# Mutating a minibinder against prefoldin subunit beta

The target was prefoldin subunit beta from a Thorarchaeota archaeon.

Target sequence: MAQRLPPALEQEIQRFEALRREHETYQMMLQTLQNELSELKDTLEELGKQPDSTVTFKTIGQIMFRTEKAKLTEEMQDREKSIELRLGTLSKKREAVEAKLKELQAKIQIELGKANPRLQ

Starting binder: SRFRRRLARAYGRMSPEQKRAFRRAIRRLAPFFESPEELLRWLERHEELVIAAMSGDDEAARIFFEALA

The predicted pose of the binder on its target:
Amino acid sequence: MAQRLPPALEQEIQRFEALRREHETYQMMLQTLQNELSELKDTLEELGKQPDSTVTFKTIGQIMFRTEKAKLTEEMQDREKSIELRLGTLSKKREAVEAKLKELQAKIQIELGKANPRLQ
Amino acid sequence: SRFRRRLARAYGRMSPEQKRAFRRAIRRLAPFFESPEELLRWLERHEELVIAAMSGDDEAARIFFEALA
Repeated sequence: MAQRLPPALEQEIQRFEALRREHETYQMMLQTLQNELSELKDTLEELGKQPDSTVTFKTIGQIMFRTEKAKLTEEMQDREKSIELRLGTLSKKREAVEAKLKELQAKIQIELGKANPRLQ
Repeated sequence: SRFRRRLARAYGRMSPEQKRAFRRAIRRLAPFFESPEELLRWLERHEELVIAAMSGDDEAARIFFEALA
């Protein structure tokens, strides 16, 4: 006769899986923003090396519009600050999920060991 | 099925030591299930955790295989 896993243990495993999916979502969002931030910083650094009279363009959808270097710089710096704020918020949410995962992992490991005494 | 193919690929990528650990884990889980098919369905229900554990994710391995190691 097969023994069924305790229902509480099954529920905790499902909870852990849901938390892992939430964590993966935050990691993907953070990676996207971190990549954008890195690109912005590199672009701002290169733009700062150019003369103030340099012809610059920004892309909106599929169309490129000529813009002034100073205006483009300000807009990119504003976006940089916005991304940094969002990274901070999302990083804190990821940390909270990580703490929950660690706590639940410990509980599941203990309970799984109790449910199958032959486990070593 | 898609899960069975995914499981077979993950198993094939494992080292001989990992394969032995996986087989040990399955052997220790088997008493909880009435048939190999029931065990396979349970593994499929937890597919992402199982595949992560087989691919070397330490947290997943601790949940799925550590009680078996």

Every structure and every effect on binding here came from a computer prediction, not from measurement.

## Binder helices 2 to 4 and their loops

Round 1 tried E34→D + I63→M + F65→L. The binder's loop residue E34 lay against target A2, I63 in helix 4 rested on target F16, Q105 and I108, and F65 had no steady partner. The set was expected to reduce affinity, so the starting design remained the incumbent. The variant could not be placed reliably on the target, leaving no new contacts to interpret.

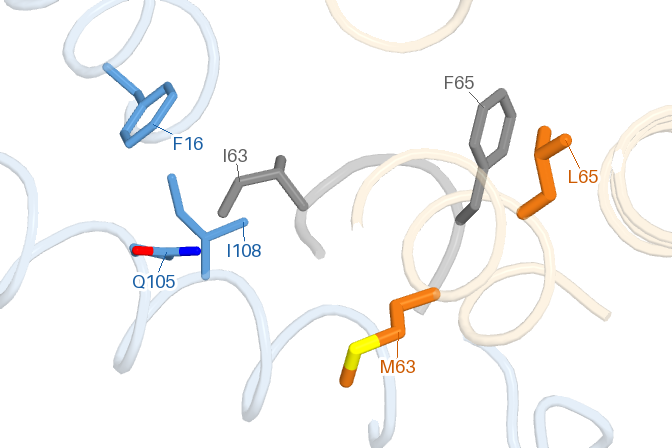
I63→M + F65→L overlaid on the earlier pose by target F16, Q105 and I108, with old side chains gray, new ones orange and target residues blue. Throughout, dashed lines are the polar contacts of just the one model drawn; the discussion ignores those that don't recur across predictions.

In round 2, F32→Q + R45→L + E59→D changed a helix 2 aromatic touching target Q3, L5, A115 and N116, a helix 3 salt bridge to target E10, and a helix 4 residue whose backbone hydrogen-bonded to target Q105. Predicted affinity fell. The binding mode was uncertain, but losing a hydrophobic ring or a charge pair could each have been costly.

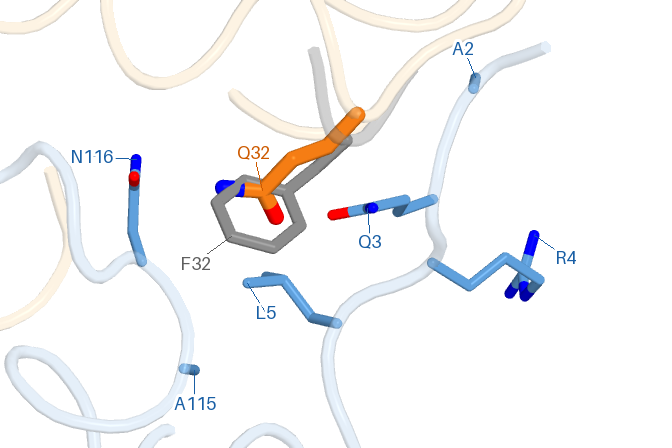
F32→Q overlaid on the earlier pose near target L5, A115 and N116.

Round 3 was R28→M + E38→M + I63→R. R28 in helix 2 touched target L119 and made a backbone hydrogen bond to N116, while E38 in helix 3 paired with target R4. This was also expected to reduce affinity. No trustworthy complex emerged, though a charge at position 63 may have suited its largely nonpolar neighbors poorly.

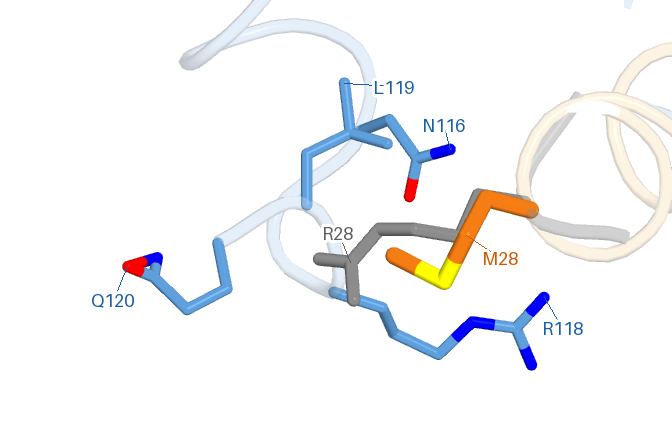
R28→M overlaid on the earlier pose near target N116 and L119.

R28→S + A67→T + L68→V followed in round 4. At the end of helix 4, A67 sat against target L112 and L68 grazed target L119. The prediction was weaker binding, with no dependable placement. Threonine and valine are beta-branched and less comfortable in helices, which may have contributed.

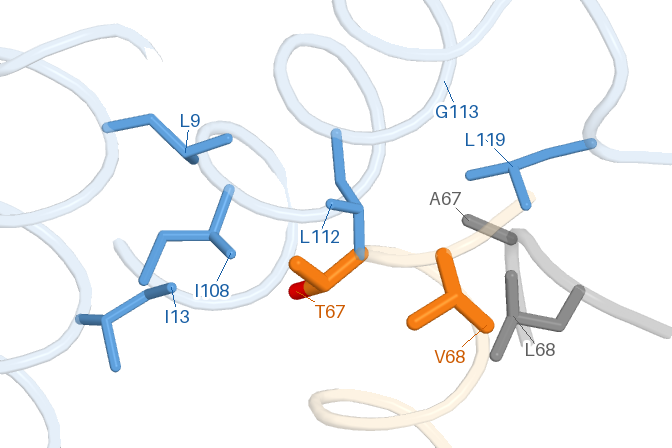
A67→T + L68→V overlaid on the earlier pose near target I108, L112 and L119.

Round 5 repeated I63→M + F65→L, leaving E34 alone and again altering the contact with target F16, Q105 and I108. Affinity was expected to drop, and the pose stayed unresolved. E34→D was therefore not needed for the loss in round 1.

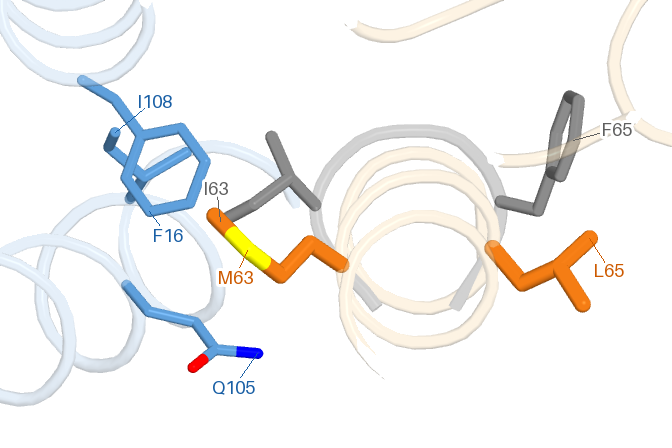
I63→M + F65→L overlaid on the earlier pose near target F16, Q105 and I108.

Round 6 combined P31→Y + E34→D. P31 in helix 2 only brushed target A2, Q3 and R118, beside the E34 contact with A2. The pair was expected to reduce affinity. Without a credible complex, the cause remained open.

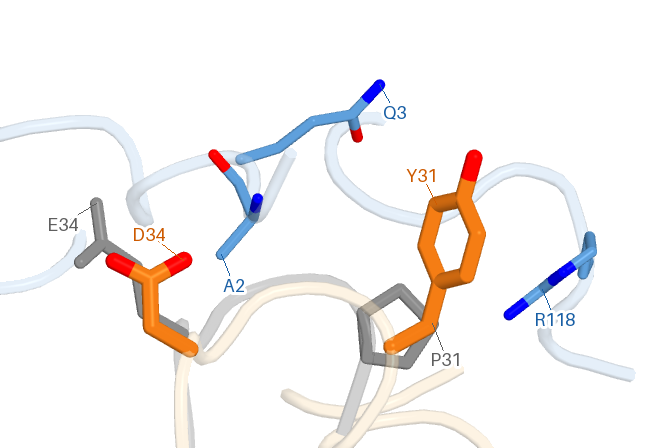
P31→Y + E34→D overlaid on the earlier pose near target A2, Q3 and R118.

R45→H + A67→M, in round 7, replaced the partners of target E10 and L112. Modelled affinity declined, and the binder found no convincing position. Histidine is shorter than arginine and mostly neutral, so it would probably have replaced the salt bridge poorly.

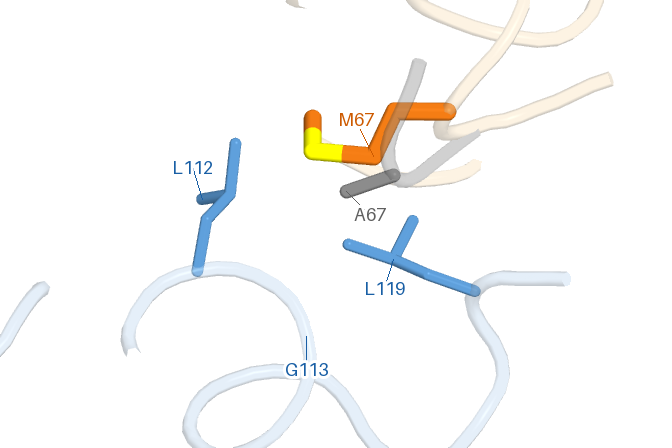
A67→M overlaid on the earlier pose near target L112, G113 and L119.

Round 8 tested F33→H + L68→S. Loop residue F33 lightly touched target Q3 and L5, as L68 did L119. Weaker binding was predicted, again without a reliable pose. Both mutations removed hydrophobic side chains, which might have supported the binder's own fold.

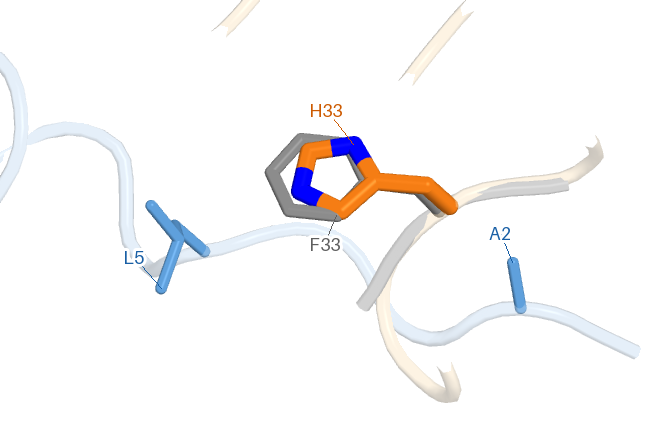
F33→H overlaid on the earlier pose near target A2 and L5.

At the binder's C-terminus, round 9 made E66→Q + A69→Q. E66 skimmed target Q109, and A69 had no consistent contact. These were expected to reduce affinity. The docking was uncertain, and such sparse original contacts offered no explanation.

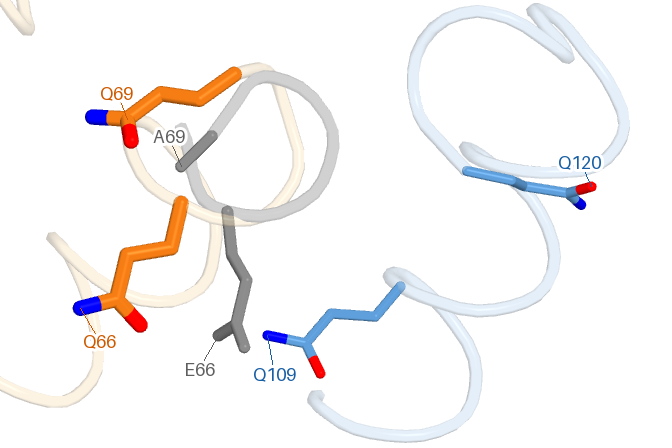
E66→Q + A69→Q near target Q109 and Q120.

Round 10 paired L39→F + I63→A, changing a helix 3 residue with no lasting target contact and the isoleucine against target F16, Q105 and I108. Computed affinity went down, with the pose again in doubt. Alanine may have left a gap, or phenylalanine may have crowded the fold.

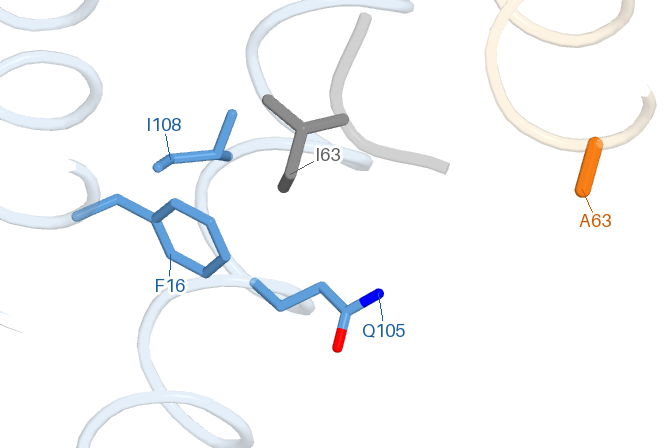
I63→A overlaid on the earlier pose near target F16, Q105 and I108.

## Helix 4 and the target's Q105 region

Round 11 introduced E59→P + I63→M. Both old residues touched target Q105, with I63 also reaching F16 and I108. The pair was expected to enhance affinity greatly and became the incumbent.

The binder shifted on the target. M63 lay against target L101, K102 and Q105, with a backbone hydrogen bond to Q105, while P59 had no steady contact. Binder D58 took over the salt bridge to target R20 from D57, F32 reached target L112, W42 pressed against target E10, and H46 left target I13.

Proline often suits the start of a helix and may have steadied helix 4, while flexible methionine could follow the long target side chains. Since I63→M had fared poorly alongside F65→L, its value probably depended on context, and neither mutation could take sole credit.

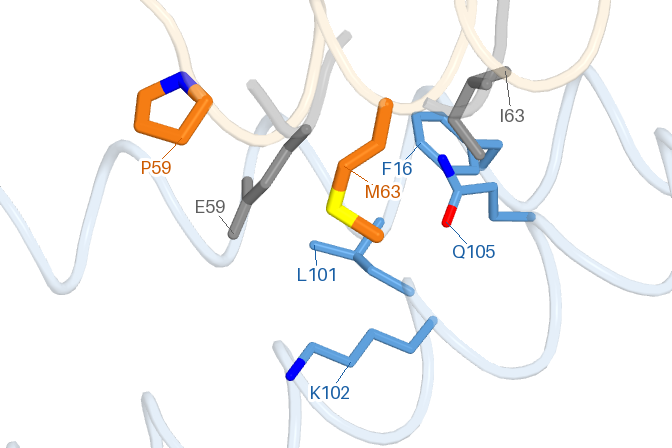
I63→M + E59→P near target F16, L101, K102 and Q105, with the old binder overlaid on the new pose.

## Contacts with the target's ends and first helix

Round 12 applied R28→L + E34→I + W42→M. R28 now touched target L112 and L119, E34 still met A2, and W42 in helix 3 covered target L5, E10 and I13 while hydrogen-bonding to E10. The combination was expected to reduce affinity. L28 kept only L112, I34 had no stable partner, and M42 merely grazed E10 and I13. Binder H46 regained target I13, but L49 lost F16. Methionine lacks tryptophan's broad ring and NH donor, a plausible part of the cost.

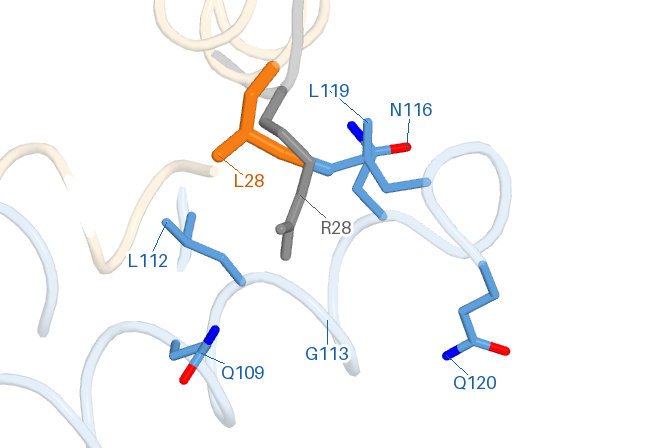
R28→L near target L112, N116 and L119.

Round 13 brought P31→M + L49→V + E66→V. P31 brushed target Q3, N116 and L119, L49 in helix 3 leaned on target F16 and E17, and E66 now hydrogen-bonded to target Q105. A large loss of affinity was predicted, and no believable pose remained. Valine probably lacked the reach of L49 and could not supply the side-chain hydrogen bonding of E66.

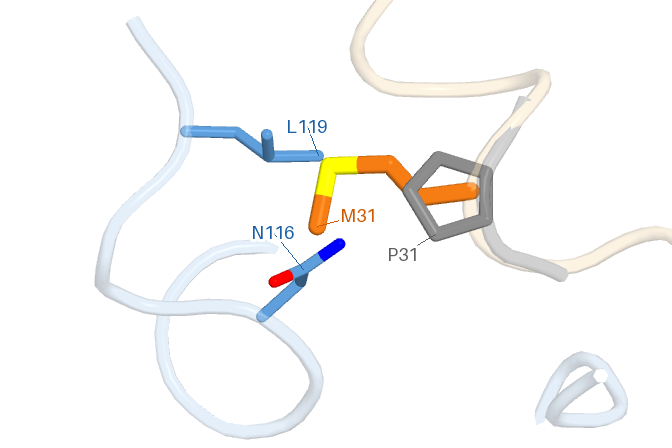
P31→M overlaid on the earlier pose near target N116 and L119.

In round 14, A52→S + A60→L enlarged two alanines facing target R20, which A52 touched lightly from helix 3 and A60 more fully from helix 4. This was expected to reduce affinity sharply. Yet S52 hydrogen-bonded to R20 and L60 contacted target R20, H23 and L101, although binder E34 lost A2. The contacts did not explain so large a drop; perhaps this spot had little room for bigger side chains.

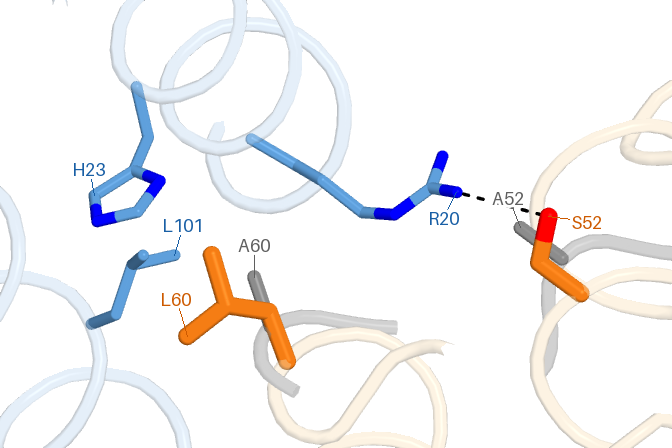
A60→L + A52→S near target R20, H23 and L101.

Round 15 tried E34→D + H46→R, at the contact with target A2 and at a helix 3 histidine that touched and hydrogen-bonded to target E17. Affinity was expected to stay about the same, and the incumbent stood. D34 formed a salt bridge with target R4 and a backbone hydrogen bond with A2, and binder F32, F33 and E38 added contacts with that tail. R46 bridged to target E10 and E17, but binder R45 lost its own bridge to E10, W42 loosened against E10, and A67 left target Q109. Gains and losses may have cancelled, with the arginines competing for one carboxylate.

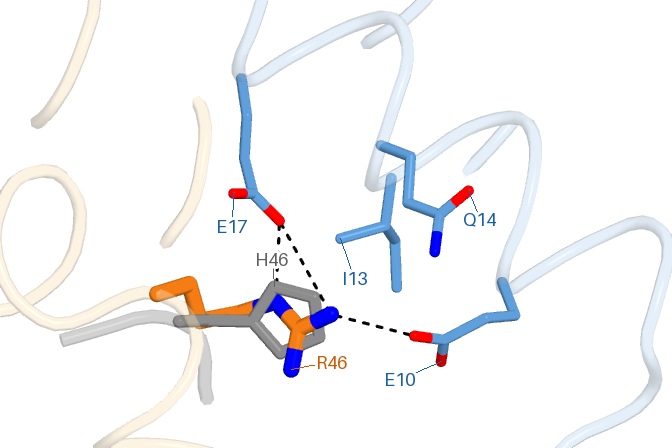
H46→R near target E10, I13 and E17.

Round 16 used E34→D + A61→G, again changing the partner of target A2, along with a helix 4 alanine that skimmed target R20. Expected to enhance affinity, this variant became the incumbent. D34 again paired with target R4. G61 still only skimmed R20, but binder A52 settled against it, while W42 lost its close packing with target E10. The charge pair or the extra room near R20 could have helped. Because E34→D had also appeared in losing and neutral variants, it was no guarantee of improvement.

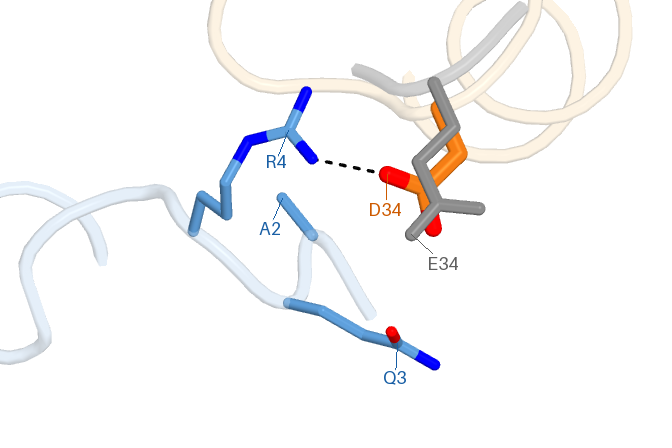
E34→D near target A2, Q3 and R4.

## Helices 3 and 4 and the loop between them

L40→R + D57→R + F65→L made up round 17, in helix 3, the loop and helix 4 respectively. None of the old residues held a steady target contact. Predicted affinity rose, and all three mutations were carried forward. The new side chains had no steady partners either, but binder P31 and F32 reached target P117, and D58 nestled against target R20. The benefit was presumably indirect, through the binder's shape or charge. F65→L, part of two losing variants earlier, was at least tolerated here.

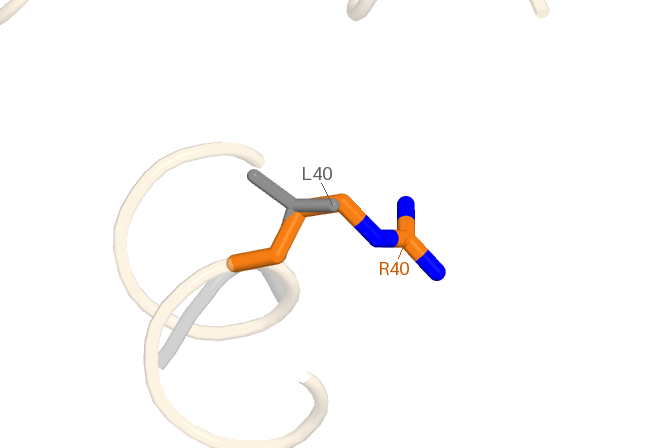
L40→R, with no target residue close enough to be drawn.

Round 18 tested F64→L + L68→M in helix 4, where F64 rested on target I13 and F16, and L68 on target L112. The expected reduction in affinity was large, and the complex could no longer be modelled with confidence. Although both swaps stayed hydrophobic, this patch may have needed particular shapes, such as the ring of F64 beside target F16.

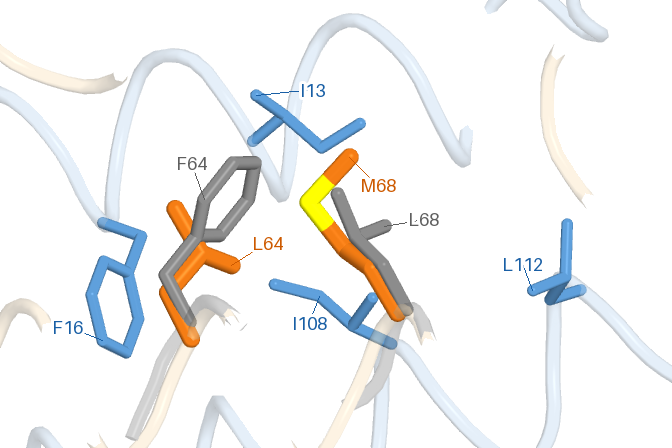
F64→L + L68→M near target I13, F16, I108 and L112.

## The overall interface

The best design came from round 17 and carried E34→D + L40→R + D57→R + E59→P + A61→G + I63→M + F65→L. Its interface was confidently predicted, and it was expected to bind far more strongly than the starting design.

Final binder: SRFRRRLARAYGRMSPEQKRAFRRAIRRLAPFFDSPEELRRWLERHEELVIAAMSGRDPAGRMFLEALA

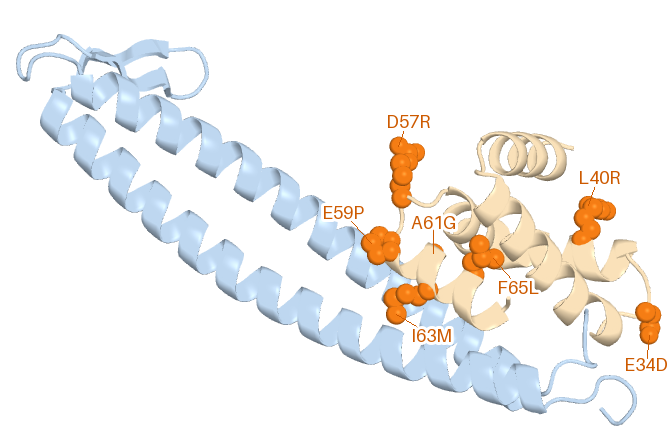
The final complex, with the target pale blue, the binder pale orange and side chains that differ from the start as orange spheres.

The predictions favored a hydrophobic center of well-fitted side chains. Binder F32 covered target L5, L112, A115 and P117, W42 covered L5 and I13, L49 and F64 met F16, and L68 met L112. Binder M63, introduced together with proline at the start of helix 4, lay along target L101, K102 and Q105.

Around that center, they favored matched polar partners: acidic binder D34 and D58 for target R4 and R20, basic R45 for target E10, and hydrogen bonds from W42, H46 and E66 to target E10, E17 and Q105 respectively. Small residues at binder positions 52, 60 and 61 appeared to suit the area around target R20.

The predictions argued against replacing the aromatics at 32, 42 and 64, shortening L49, removing the charge at 45 or enlarging A52 and A60 together. Every mutation was tested in combination, so these position-level lessons remained inferences. Extra contacts alone did not ensure better predicted binding.